The target is a response regulator from Actinomycetes containing a CheY-like receiver domain and an HTH DNA-binding domain, and the sequence here may cover only one domain.

Target sequence: MSPARDSRTSPEPGTSPAQASEPADAALRVILVDDENLIRSALATMLSLEADLDVRGEAATVADGLCLAEAVQPDVAVLDLQLPDGDGLELAARIGEASPATRCLVLTSHARPGYLKRALAQGVLGFLPKTSSADQLARAVRSVAAGRRQGWI

Starting minibinder: MSKTERILKNLHRIIDEALNILEHRLKNADDDDIERTERLLAMARRFKAVMEKAESEEEIKKLARAFYRFLARVRDGADEDDAEAAFEELRR

Structure prediction before any mutation:
Amino acid sequence: MSPARDSRTSPEPGTSPAQASEPADAALRVILVDDENLIRSALATMLSLEADLDVRGEAATVADGLCLAEAVQPDVAVLDLQLPDGDGLELAARIGEASPATRCLVLTSHARPGYLKRALAQGVLGFLPKTSSADQLARAVRSVAAGRRQGWI
Amino acid sequence: MSKTERILKNLHRIIDEALNILEHRLKNADDDDIERTERLLAMARRFKAVMEKAESEEEIKKLARAFYRFLARVRDGADEDDAEAAFEELRR
Repeated sequence: MSPARDSRTSPEPGTSPAQASEPADAALRVILVDDENLIRSALATMLSLEADLDVRGEAATVADGLCLAEAVQPDVAVLDLQLPDGDGLELAARIGEASPATRCLVLTSHARPGYLKRALAQGVLGFLPKTSSADQLARAVRSVAAGRRQGWI
Repeated sequence: MSKTERILKNLHRIIDEALNILEHRLKNADDDDIERTERLLAMARRFKAVMEKAESEEEIKKLARAFYRFLARVRDGADEDDAEAAFEELRR
């Protein structure tokens, strides 16, 4: 007979996380890396309108984006393809090492065939134009967080 | 500060920054760019006026989405019809 009165489902003081029921804890944690400050800020603001998305930080370079991803351990990193100190696919690979649970979505103004091929080879799940609508971007973030491919991939 | 108030504050900052960039560009524009830059500046000013009157969360959401579309289209060299369409969706 298995122990039917089982209070051993980790009844320790941390097993009743009433304070962990905050909506922000249930939201997908997102970071943005893009060197165009104005449009990055507008994108962050627009994504923050979604109740299930929580933009946890922004960066403008590969180096700062990597530090941010390591500190935040986000669900999704939204990466610009062209950054001043490297490219977004390089950053995605490095995030995969520093934060293995993070899924990457790459945005670009102009897709080049070589970048699309690299994105597929590196396991980037989403590859979209920067001109995608707010709804398309929010849907892509949600799908990529769930491990689904989005956009030109 | 509420989430909605924070978003509105961010929009205010972003729209003001866009205005500053466009005003600076207009002062440095050659003849070929003056008319386009003036129209973009006029549009950004309309966004600012709408922002200053926004009261509801729905109005703020529409503003944020429309302004993002405006910035994305302007950066890609989209014509003024695309920018006007984004603004008109806001006003409905």

Every structure and outcome below comes from a prediction model, and none is a laboratory measurement.

The first mutant carries p.Ile21Met in helix 1 of the binder, and it ranks about level with the starting design. Isoleucine only grazes the target's Leu38, and the longer, more flexible methionine does no more. Elsewhere, binder Glu17 slips off Leu38 and binder Asp76 off the target's Thr131, at no apparent net cost. The starting design remains the best so far.

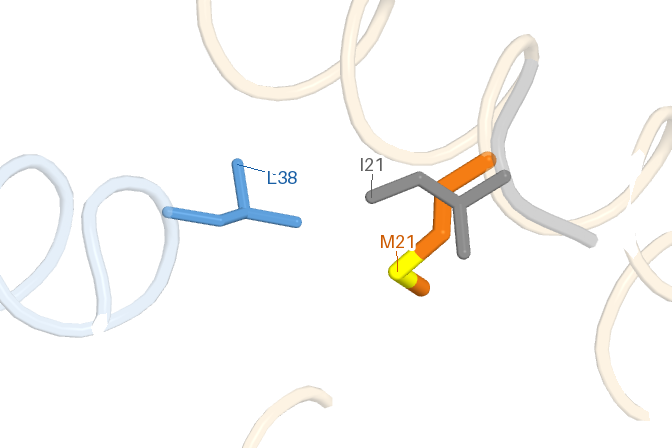
The p.Ile21Met site beside target Leu38, with the old side chain in gray, the new one in orange and target residues in blue. Throughout, dashed lines are the polar contacts of just the one model drawn; the discussion ignores those that don't recur across predictions.

With p.Lys61Ile, in helix 3, the binder comes out far behind in the prediction. Lys61 rests against the target's Leu49, whereas the mutant cannot be placed on the target with confidence. Isoleucine might seem a natural partner for leucine, but lysine has a long hydrocarbon stem too, along with a charged tip that is comfortable in water. A shorter, branched side chain may lack the reach needed here.

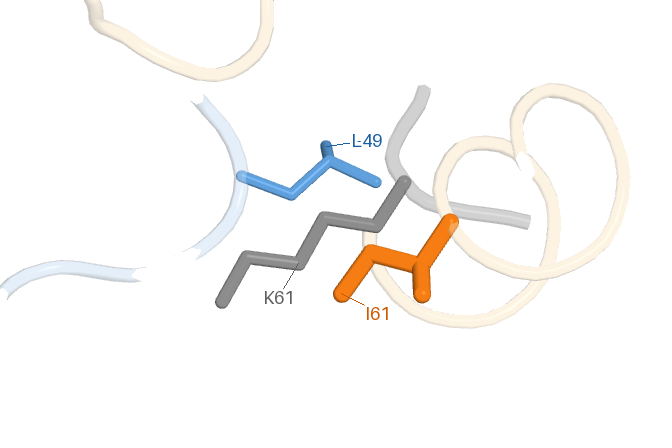
The p.Lys61Ile substitution and target Leu49.

The predicted effect of p.Ala64Val, also in helix 3, is large and positive. Alanine reaches only the target's Leu49, while valine keeps that contact and extends to Thr45 and Met46. Its extra methyl groups probably fill a gap against this largely nonpolar face of the target helix. Binder Ala72 also gains a contact with target Thr131, and binder Leu11 loses its own with Thr45. This mutant becomes the best design so far, and the substitutions that follow are made with Val64 in place.

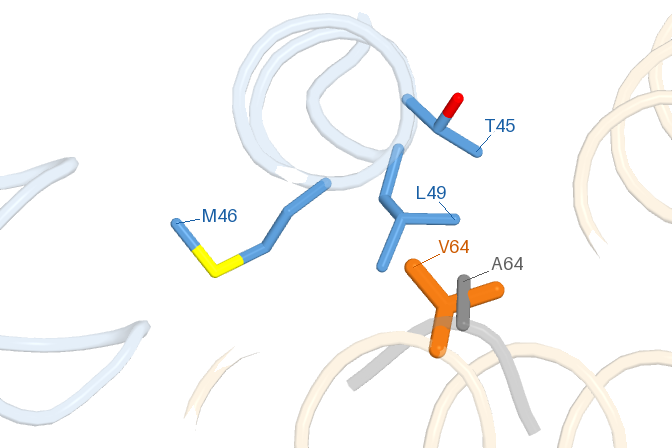
The p.Ala64Val substitution with target Thr45, Met46 and Leu49.

Further along helix 3, p.Leu71Phe ranks far lower than the best design so far. Leucine sits against the target's Leu38, and with phenylalanine the model finds no reliable arrangement of the complex. Both side chains are hydrophobic, so the likely difficulty is shape, with a broad, rigid ring fitting poorly where leucine fits well.

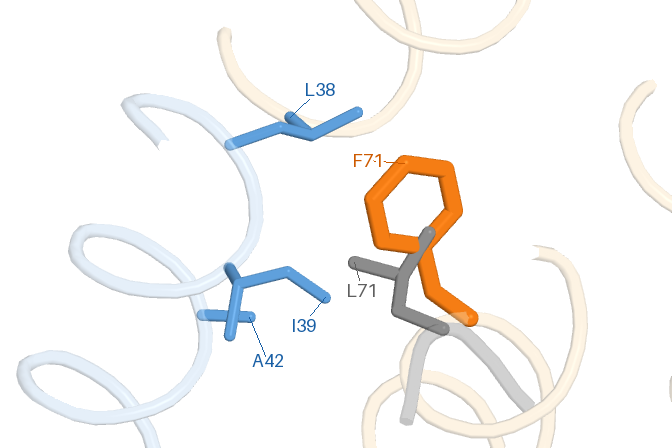
The p.Leu71Phe substitution near target Leu38, Ile39 and Ala42.

A binder carrying p.Arg65Met in helix 3 is much less likely to bind, by the model. Arg65 lies against the target's Leu49 and Ala134 and forms a salt bridge with its Glu50. The methionine version has no dependable predicted position on the target. Methionine can imitate arginine's stem but not its charged head, which suggests that nonpolar contact alone is insufficient beside this acidic part of the surface.

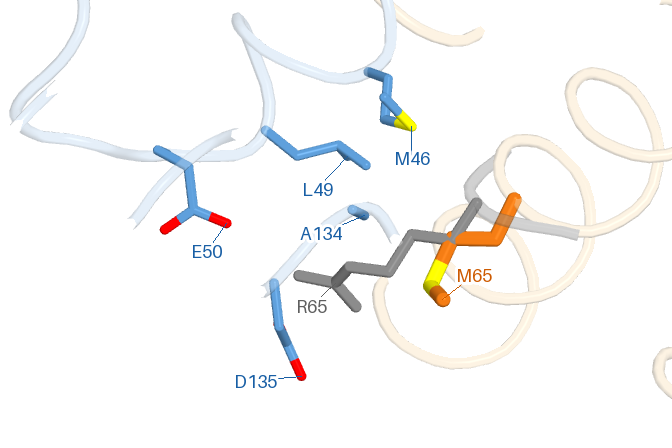
The p.Arg65Met substitution with target Met46, Leu49, Glu50, Ala134 and Asp135.

In helix 1, p.Ile14Trp has a strongly negative predicted effect. Isoleucine contacts the target's Leu38, Ser41 and Ala42, and tryptophan keeps all of these while adding Thr45. However, binder Ile7 loses touch with target Leu49. One reading is that the bulky indole props helix 1 away from the target, so touching more residues locally makes for a poorer fit overall.

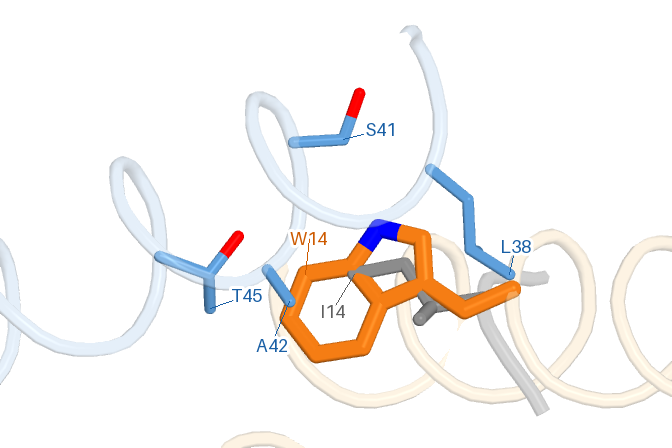
The p.Ile14Trp substitution with target Leu38, Ser41, Ala42 and Thr45.

The mutant with p.Val64Tyr falls far behind in the prediction. Valine nestles against the target's Thr45, Met46 and Leu49, but with tyrosine the model cannot settle on a binding geometry. The space that accepts a small increase from alanine is probably too shallow for an aromatic ring with a hydroxyl on its end.

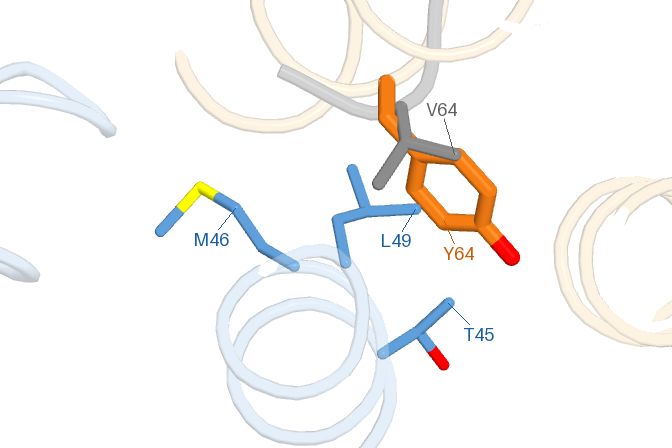
The p.Val64Tyr substitution beside target Thr45, Met46 and Leu49.

Back in helix 1, p.Glu17Asp leaves the ranking essentially unchanged. Glutamate leans on the target's Leu38, while aspartate, with the same charge and one methylene fewer, only brushes it. That contact seems to contribute little, and the best design so far keeps Glu17.

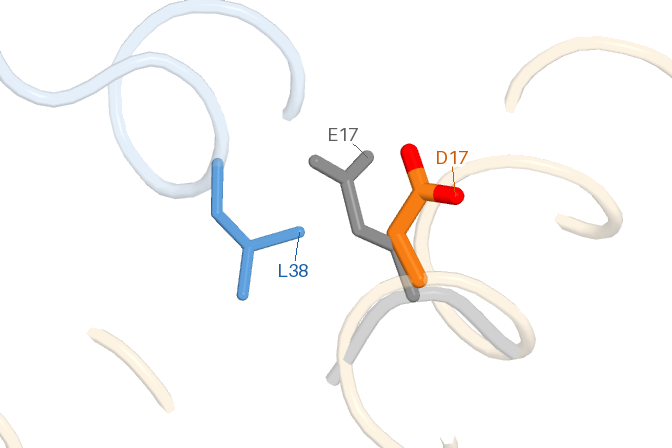
The p.Glu17Asp substitution next to target Leu38.

For p.Arg65Tyr, the predicted effect is negative and large. Tyrosine retains arginine's contact with the target's Ala134 but gives up both Leu49 and the salt bridge to Glu50. Binder Tyr68 gains contact with target Lys130, while binder Ala72 comes away from Thr131. As with methionine, a sizeable neutral side chain appears unable to replace arginine's combination of reach and charge.

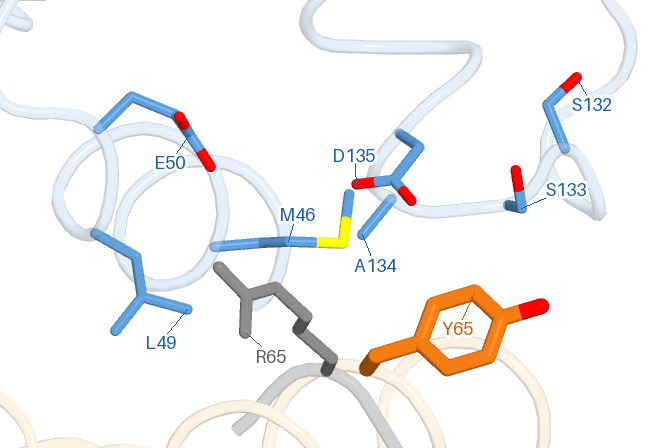
The p.Arg65Tyr substitution with target Met46, Leu49, Glu50 and Ser132 through Asp135.

The p.Leu71Lys mutant ranks much lower than the best design so far. Lysine trades leucine's contact with target Leu38 for Ile39 and Ala42, and hydrogen-bonds to the backbone of target Lys130. The binder also gains hydrogen bonds from Arg13 to the target's Ser41 and from Glu17 to the Leu38 backbone, with Glu17 now touching target Asn37. In exchange, binder Ile14, Arg65 and Tyr68 lose their contacts with Leu38, Ala134 and Ile39, respectively. The new polar bonds probably cannot pay for disturbed packing and a charge among nonpolar residues. Taken with phenylalanine, this suggests that the position needs both leucine's shape and its hydrophobicity.

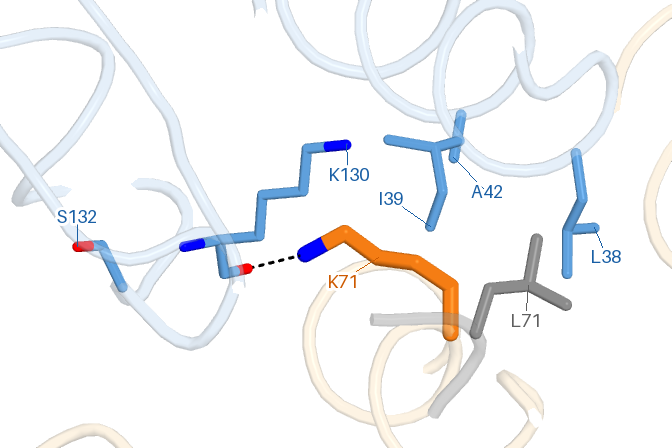
The p.Leu71Lys substitution with target Leu38, Ile39, Ala42, Lys130 and Ser132.

Introducing p.Ala18Thr into helix 1 makes no appreciable difference to the prediction. Alanine is only just within reach of the target's Leu38, and the larger threonine makes proper contact with it. Extra contact on this side of Leu38 seems to be worth little, so the substitution is not carried forward.

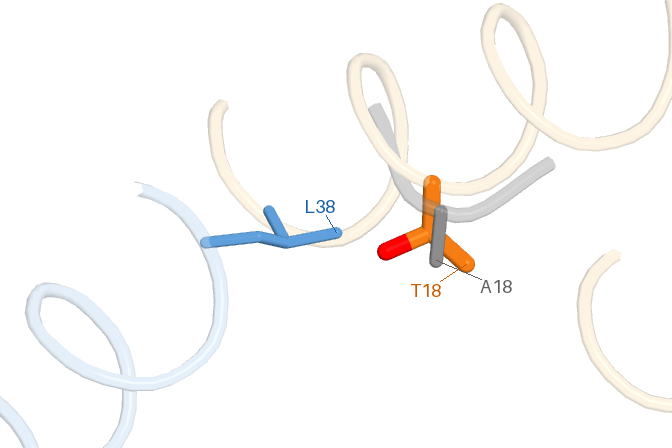
The p.Ala18Thr substitution beside target Leu38.

By the model, p.Arg65Ser makes the binder far less likely to bind. The short serine merely skims the target's Met46 and Ala134, losing arginine's contact with Leu49 and its salt bridge to Glu50. Binder Lys61 takes over the pairing with Glu50, and binder Arg75 meets target Ile39, but neither rescues the mutant. Since methionine and tyrosine also fare badly, position 65 seems to need a long side chain and a positive charge together.

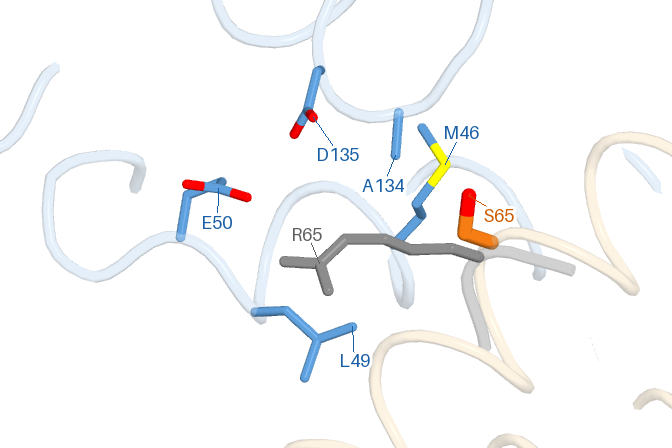
The p.Arg65Ser substitution with target Met46, Leu49, Glu50, Ala134 and Asp135.

The substitution p.Tyr68Phe, in helix 3, puts the binder far behind in the prediction. Tyrosine occupies a hydrophobic pocket formed by the target's Ile39, Ala42, Leu43, Met46 and Leu137, and hydrogen-bonds to the backbone of target Lys130. Phenylalanine keeps most of the packing but loses Ile39 and the hydrogen bond, and a new bond from binder Arg13 to target Ser41 does not compensate. The two side chains differ only by a hydroxyl, which probably both anchors the ring and satisfies a backbone group at the pocket's edge.

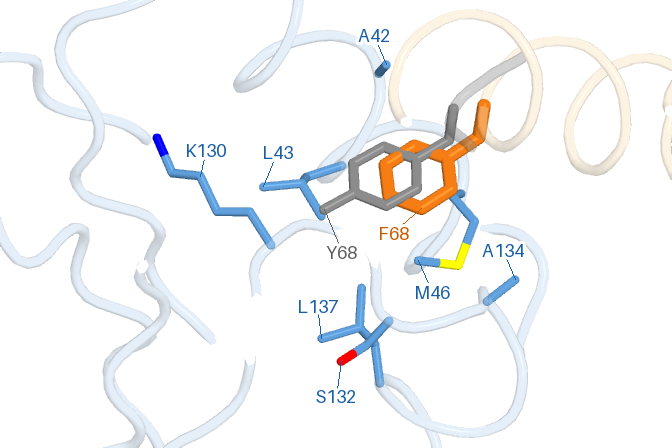
The p.Tyr68Phe substitution among target Ala42, Leu43, Met46, Lys130, Ser132, Ala134 and Leu137.

With p.Glu17Trp in helix 1, the mutant ranks far lower. Glutamate's contact with target Leu38 gives way to a complex that the model cannot define with confidence. Because aspartate is tolerated, losing that contact is an unlikely explanation. The bulk of tryptophan or the removal of the negative charge is more plausible, though the contacts do not say which.

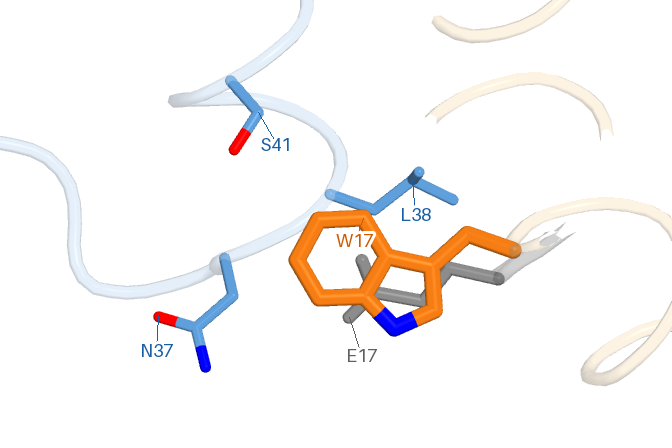
The p.Glu17Trp substitution near target Asn37, Leu38 and Ser41.

The prediction for p.Tyr68Asn is strongly negative. Where tyrosine fills the target's pocket and bonds to the Lys130 backbone, asparagine yields no trustworthy placement of the binder. It can form hydrogen bonds, but it is probably too short to reach that backbone and too polar to suit Leu43, Met46 and Leu137. Alongside the phenylalanine result, this points to a need for both the ring and its hydroxyl.

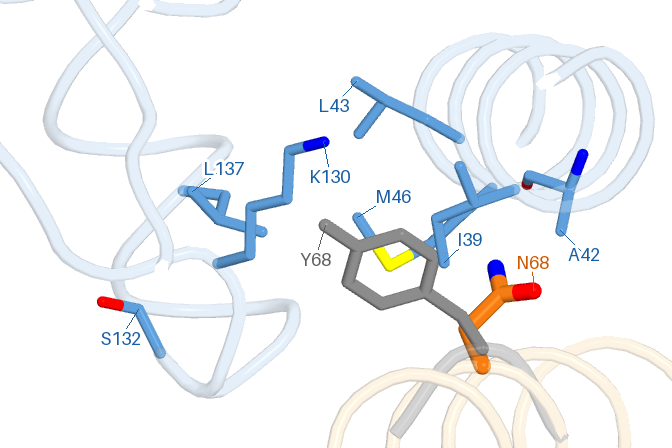
The p.Tyr68Asn mutant laid onto the earlier design's pose, with target Ile39, Ala42, Leu43, Met46, Lys130, Ser132 and Leu137.

A mutant with p.Val64Phe comes out far behind the best design so far in the prediction. Phenylalanine keeps valine's contacts with target Thr45, Met46 and Leu49 and adds Ala42, while binder Ile21 moves onto target Leu38. Along helix 3, though, binder Tyr68 loses target Ile39 and binder Ala72 loses Thr131. The ring may be acting as a wedge that shifts the helix. Tyrosine fares badly here too, so size is the likely problem with both.

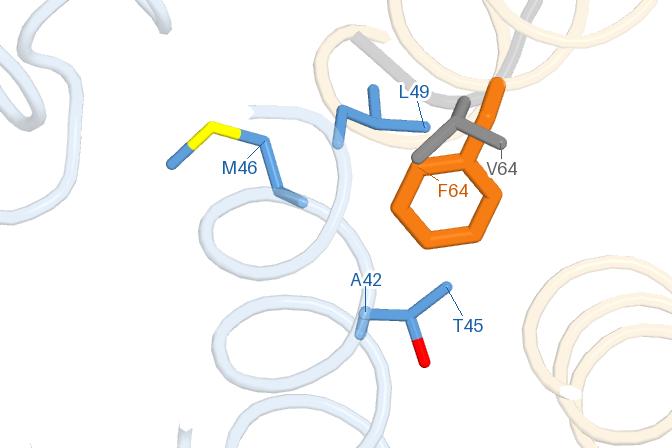
The p.Val64Phe substitution with target Ala42, Thr45, Met46 and Leu49.

In helix 3, p.Arg75Glu has a clearly positive predicted effect. Arginine touches the target's Glu36 and forms a salt bridge with it, but also sits close to the positive charge of target Lys130. Glutamate gives up Glu36, forms a salt bridge with Lys130 and lies against Ile39, although it now has the target's negative Asp80 nearby. Binder Arg65 also gains contact with target Met46, and binder Arg69 reaches Ser133 and hydrogen-bonds to the Thr131 backbone. Turning repulsion from Lys130 into attraction probably outweighs the costs and may help the helix settle against this loop. Carrying both Val64 and Glu75, this becomes the best design so far.

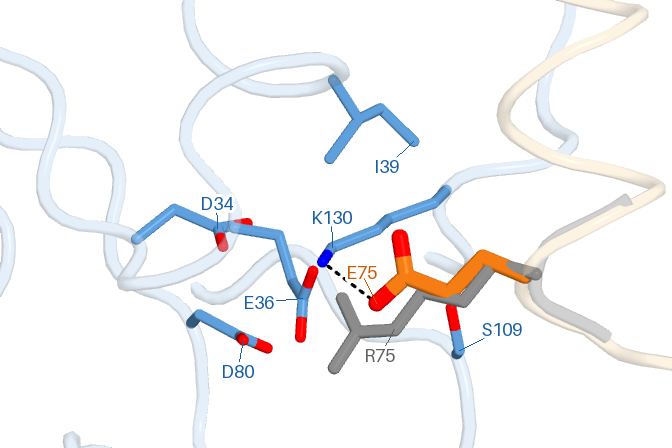
The p.Arg75Glu substitution with target Asp34, Glu36, Ile39, Asp80, Ser109 and Lys130.

In helix 4, p.Ala83Ile ranks about the same as the best design so far. Neither alanine nor isoleucine makes a consistent contact with the target, so the added hydrophobic bulk seems to have nothing to engage. Ala83 stays.

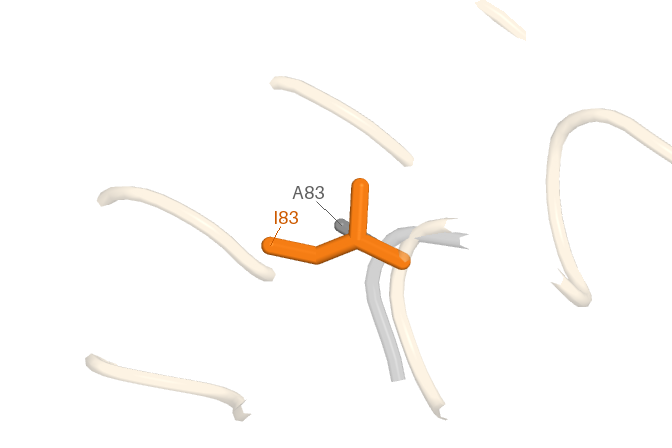
The p.Ala83Ile site, with no target residue close enough to be drawn.

The best design overall combines p.Ala64Val and p.Arg75Glu. It ranks far higher than the starting design, and its predicted interface is confident.

Final sequence: MSKTERILKNLHRIIDEALNILEHRLKNADDDDIERTERLLAMARRFKAVMEKAESEEEIKKLVRAFYRFLARVEDGADEDDAEAAFEELRR

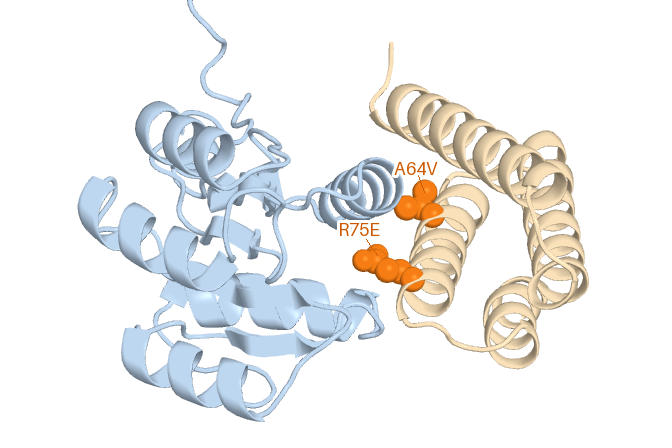
The whole final complex, with the target in pale blue, the binder in pale orange and the side chains that differ from the start as orange spheres.

The predictions favor a binder whose helix 3 carries the interface, with side chains closely matched in size to the target's surface. Position 68 wants tyrosine, with its ring in the pocket around target Leu43, Met46 and Leu137 and its hydroxyl at the Lys130 backbone. Position 64 wants a compact hydrophobe such as valine against Thr45, Met46 and Leu49, and position 71 does best with leucine against Leu38 and Ile39.

Around that core, the model prefers long, charged side chains: lysine at binder position 61, arginine at 65 and glutamate at 75, where it pairs with target Lys130. Arg65 no longer shows a steady salt bridge to target Glu50 in the final model, so its stem's contact with Met46, Leu49 and Ala134 may matter as much as its charge. Helix 1 provides support, notably through Ile14 against target Leu38, Ser41 and Ala42, while the modest changes tried at binder positions 17, 18 and 21, and at 83 in helix 4, make little difference.

The predictions argue against aromatic bulk at binder positions 14, 17, 64 and 71, a positive charge at 71 or 75, neutral replacements at 61 or 65, and removing either the ring or the hydroxyl at 68. Added contacts tend to be favored only when helix 3 keeps its fit to the target.